A lone tyrosine, the only aromatic residue in the chain, sits on a strand at the site we are considering. The target is the Mop domain of the molybdenum import ATP-binding protein ModC from Aromatoleum aromaticum, and its partner is a 90-residue minibinder. Every structure and binding effect here is inferred by computation, not observed.

Here is the target: DSSILNVLPARVVSLDEADPGRTLVRLDVAGTALLARITRRSAAQLGIVPGRDVYAQVKGVALLR

And here is the starting binder: MLEQERFPLTRAGYEAAKARARERAAEFSVRELIASIDPDNGRPVILVLFWNEDDPAGRPTVIDVNPEDGSPAFRRRLERNADIFRELMR

The binder's second strand pairs with the target's backbone around V7, and its fourth strand does so at Q57 and our tyrosine, Y55. Each trial builds on the best design so far, the current lead, and is compared with it.

We begin with A35->V in the second strand, where alanine rests on target L5 and makes backbone hydrogen bonds with N6 and V7. The variant is about as likely to bind, by the model. Valine leans on target N6 and keeps the bond to V7. Neighbouring pairing is lost while binder P67 gains some, so the changes may cancel.

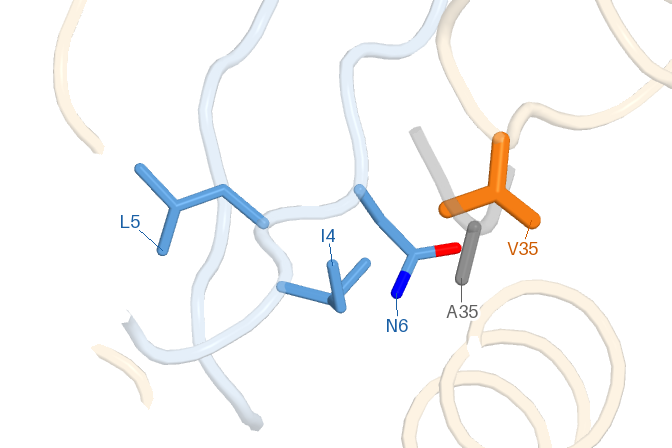
A35->V is shown with the old side chain in gray, the new one in orange, and target I4, L5 and N6 in blue. These views use one predicted model apiece and draw its polar contacts as dashes; the text follows the consensus of the predictions, so the two can differ.

In the binder's second helix, F85->M replaces a ring lying against target S3 and L5. In silico, the two designs are about level. Methionine retains only L5, which suggests that the S3 contact adds little.

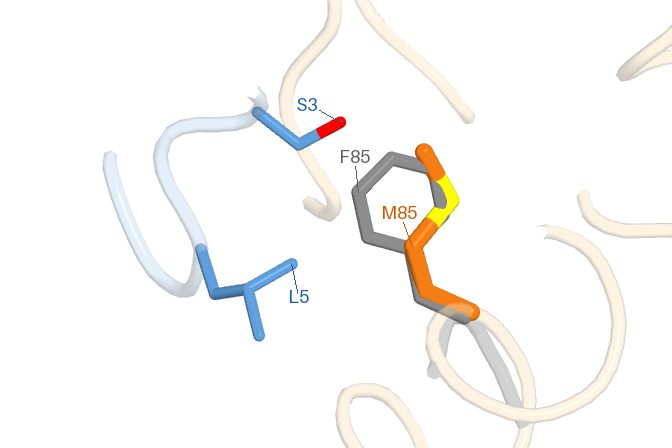
F85->M appears beside target S3 and L5.

Back in the second strand, I37->F replaces an isoleucine that touches target L8. The result is a comparable predicted binder, so the starting design remains the current lead. Phenylalanine meets the same leucine, apparently doing the same hydrophobic job with more bulk.

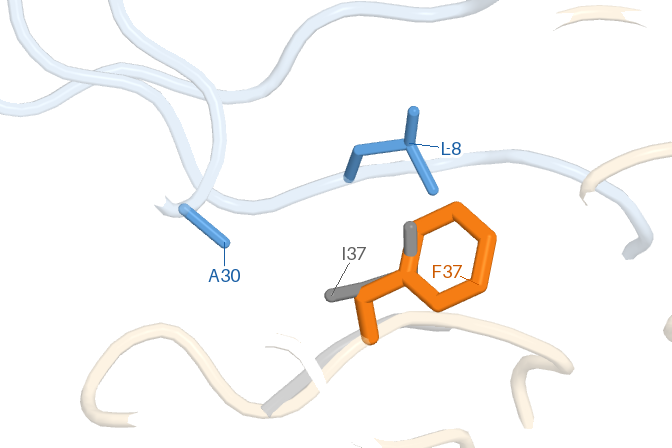
I37->F is drawn with target L8 and A30.

Now take V62->F, in the fourth strand, where valine sits against target Q57. This variant outperforms in silico and becomes the current lead. Phenylalanine keeps that contact and reaches target V7 and Y55 as well. A broad ring plausibly covers nonpolar surface beside the tyrosine that valine is too short to reach.

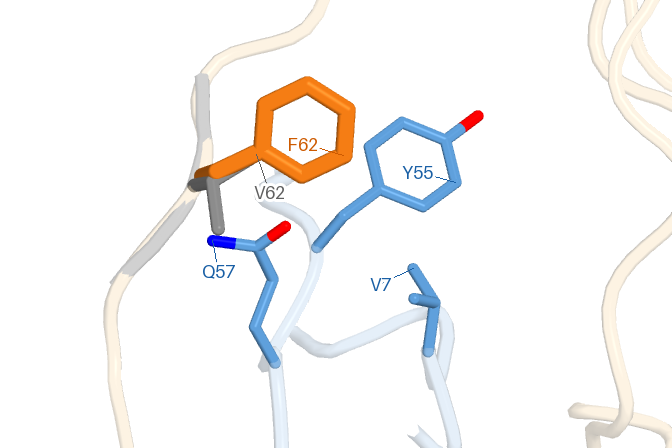
V62->F is shown among target V7, Y55 and Q57.

With F62 in place, we try I37->W on an isoleucine now touching target L8 and V29. It gives a poorer predicted binder. Tryptophan only grazes target L8, P9 and A30, and binder P39 and L47 both lose hold of target P9. Since phenylalanine is tolerated in the earlier trial, the likely trouble is the larger double ring disturbing its neighbours.

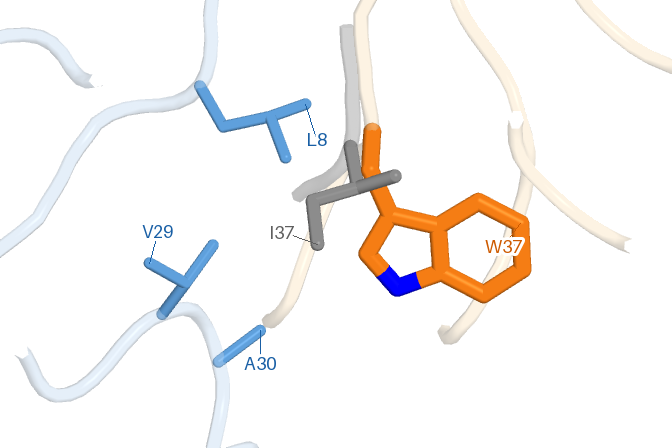
I37->W appears with target L8, V29 and A30.

The next trial combines T61->D and F74->M. The fourth-strand threonine touches target L46 and V54, hydrogen-bonds to R52 and pairs with the backbone of Y55. The phenylalanine, in the second helix, covers target L8, T32 and L34. By the model, this variant is far less likely to bind. Aspartate forms a salt bridge with target R52 but loses L46, while methionine keeps only target T32. Lost hydrophobic packing is a reasonable explanation, though we cannot divide the blame between the replacements.

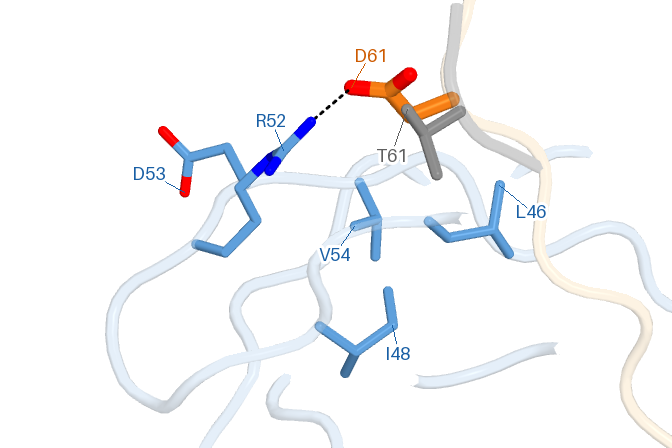
T61->D is drawn with target L46, I48, R52, D53 and V54.

Consider another pair, I34->H and E79->R. The second-strand isoleucine rests on target V7, and the glutamate, in the second helix, has no lasting contact with the target. Together they make a better predicted binder, and both join F62 in the current lead. Histidine stays on target V7, and arginine just brushes target V61, A62 and L63. Such light contacts do not explain the gain, and neither replacement is tested alone.

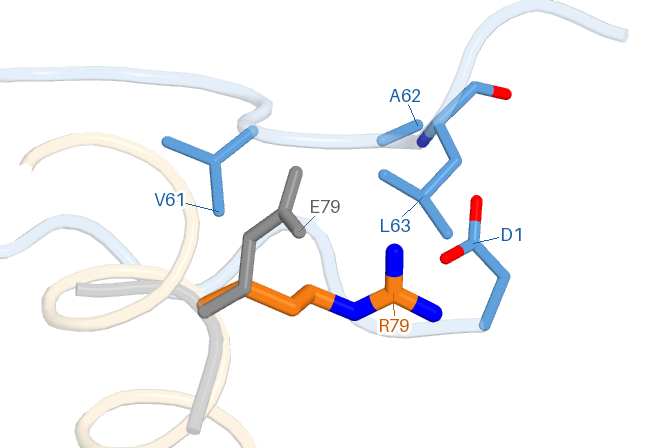
E79->R is shown with target D1, V61, A62 and L63.

A35->P returns us to the alanine whose backbone bonds to target V7. Predicted binding hardly moves, and alanine stays. Proline preserves that bond and lies against target I4, L5 and N6, while binder D69 loses a salt bridge to target R37. The added packing may simply offset that loss.

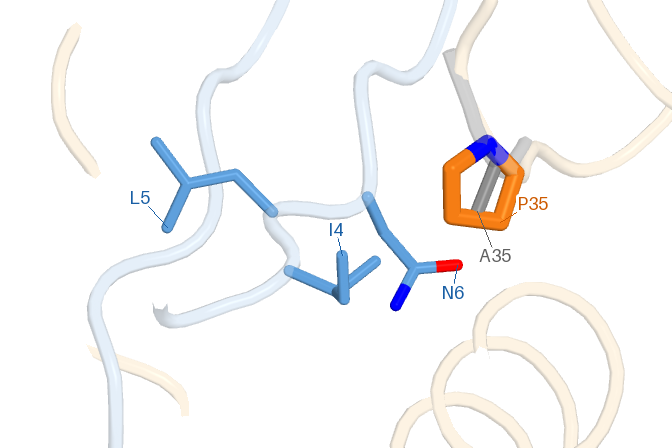
A35->P appears alongside target I4, L5 and N6.

F62->Y adds a hydroxyl to the ring that, in the current lead, touches target Y55 and Q57. The variant probably underperforms in silico, so we keep phenylalanine. Tyrosine holds those contacts and adds target V7, but neighbouring binder I63 shifts away from target I48 toward other residues. Perhaps the polar hydroxyl is awkward to accommodate, though the contacts give no clear answer.

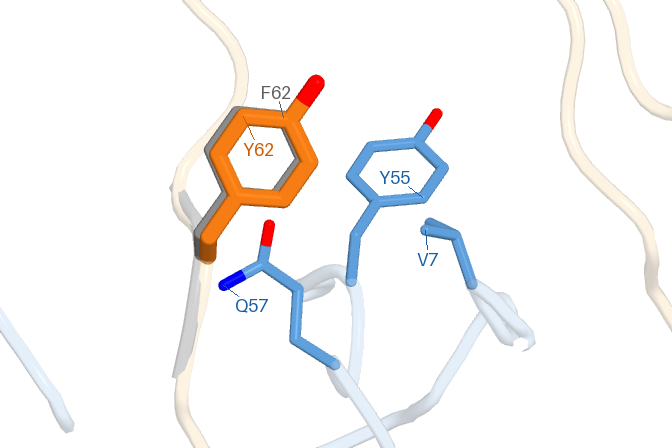
F62->Y is drawn with target V7, Y55 and Q57.

Next come L47->T and T61->E together. The third-strand leucine spans target P9 and Y55, while binder T61 again touches target L46 and V54 and bonds to R52 and Y55. We get a far poorer predicted binder. The smaller, more polar T47 has no stable target contact, and E61 makes a salt bridge with target R52 but loses L46. Neither replacement is isolated, yet both trials with an acid at binder position 61 suggest that this salt bridge cannot make up for the packing surrendered.

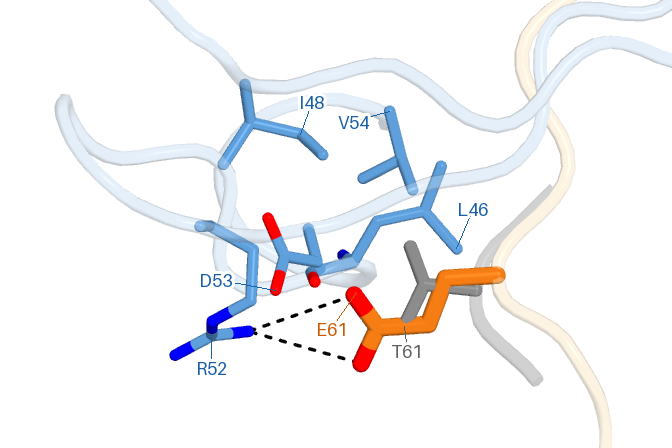
T61->E is shown near target L46, I48, R52, D53 and V54.

In the second helix, N81->L replaces an asparagine that hydrogen-bonds to target N6. The modelled likelihood of binding is essentially unchanged, and the current lead stands. Leucine finds no steady partner on the target, so that hydrogen bond seems dispensable.

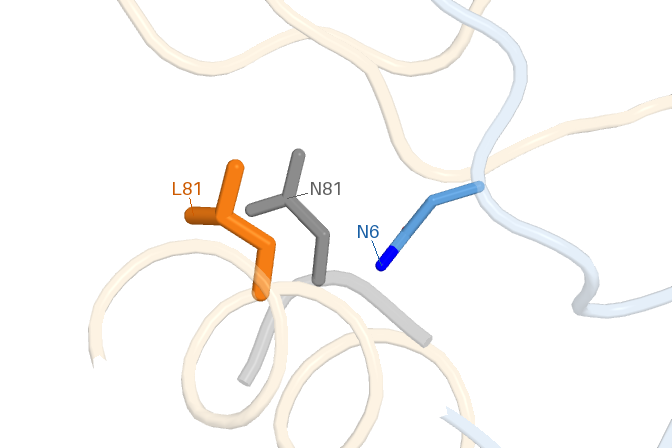
N81->L appears with target N6.

D64->Q removes the charge from a fourth-strand aspartate that hydrogen-bonds to target Q57. This one roughly ties in silico and is not carried forward. Glutamine bonds to target Q57 and K59, suggesting that a neutral polar group can serve here too.

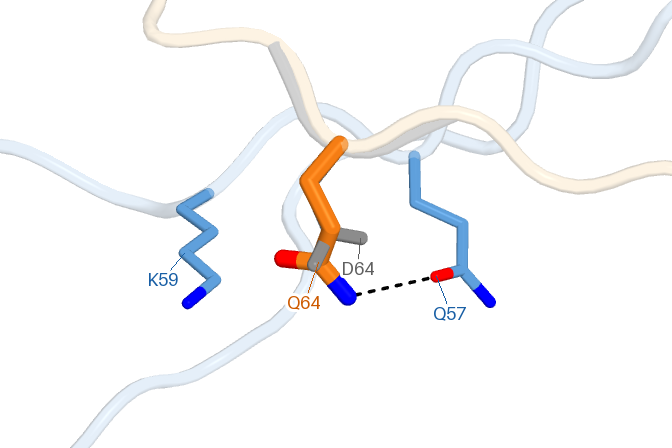
D64->Q is drawn beside target Q57 and K59.

We move to the loop after the fourth strand for G70->L, where glycine only skims target L34. The variant is slightly more likely to bind, by the model, and becomes the current lead. Leucine settles against L34, giving it a hydrophobic partner. Binder P67 and D69 lose their contacts with target V58 and L35, respectively, which may keep the gain small.

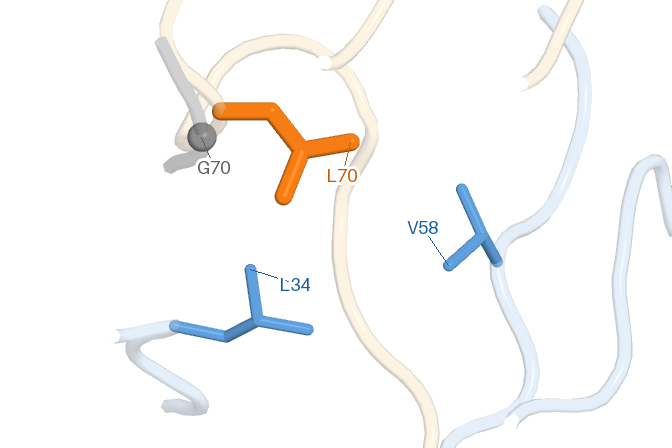
G70->L is shown with target L34 and V58.

Then we try D64->S with L70->F. The aspartate now hydrogen-bonds to target Q57 and makes a salt bridge with K59, and the leucine rests on target L34. This pair underperforms in silico. Serine still touches target K59 but loses the polar bonds, while phenylalanine reaches target L34 and V58. The lost bonds are a plausible cause, although the bulkier ring could also contribute.

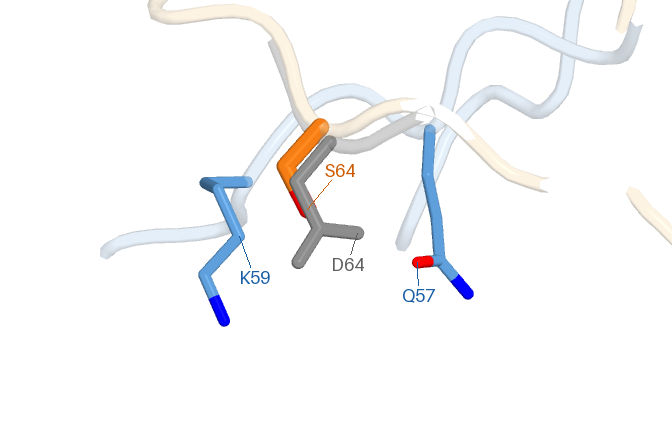
D64->S appears next to target Q57 and K59.

D64->E lengthens that same acid, the partner of target Q57 and K59, by one carbon. It yields a similar predicted binder, and aspartate stays. Glutamate gives up the hydrogen bond to Q57 but keeps the salt bridge to K59, which may be enough.

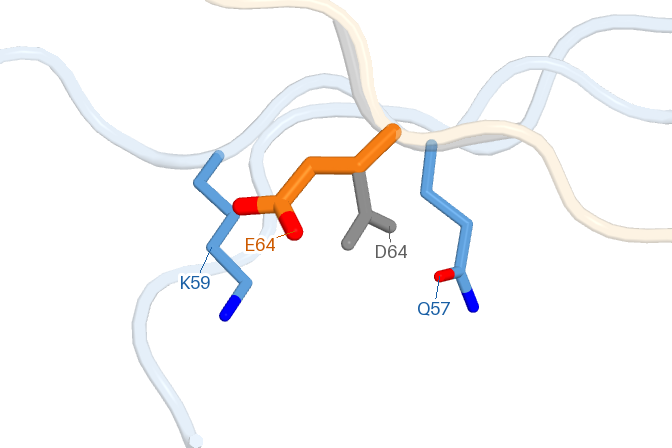
D64->E is drawn with target Q57 and K59.

The best design overall therefore carries I34->H, V62->F, G70->L and E79->R. It is a far better predicted binder than the start, and its interface is modelled with confidence.

Its sequence is: MLEQERFPLTRAGYEAAKARARERAAEFSVRELHASIDPDNGRPVILVLFWNEDDPAGRPTFIDVNPEDLSPAFRRRLRRNADIFRELMR

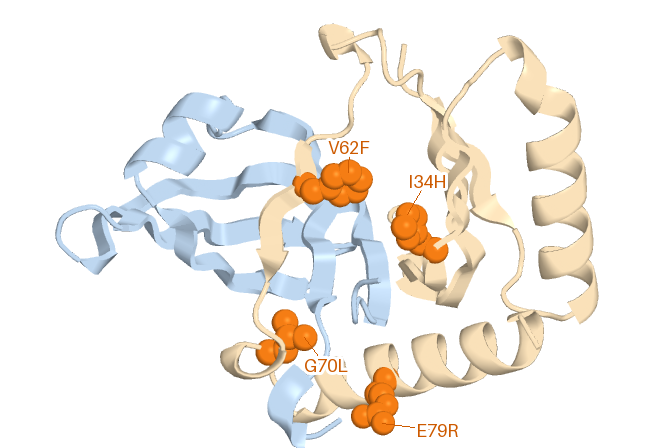
The whole final complex shows the target in pale blue and the binder in pale orange, with side chains that differ from the start as orange spheres.

So what does this target want? The predictions favor a binder that pairs backbones on both sides of the site: binder position 35 with target V7, and binder positions 61, 63 and 65 with target Y55 and Q57. On that frame they favor nonpolar cover, with phenylalanine at 62 against the target's tyrosine and, more modestly, leucine at 70 against target L34. Binder H34 and R79 are favored as a pair, for unclear reasons. Binder position 64 accepts aspartate, glutamate or glutamine, each able to bond with target Q57 or K59, and positions 35, 81 and 85 tolerate the replacements tried.

The predictions also favor keeping binder L47, T61 and F74, though that evidence comes from paired replacements. They argue against tryptophan at 37, where isoleucine or phenylalanine fits, against serine at 64 combined with phenylalanine at 70, and probably against tyrosine at 62. Above all, they disfavor designs that give up hydrophobic packing, even when they gain a salt bridge to target R52.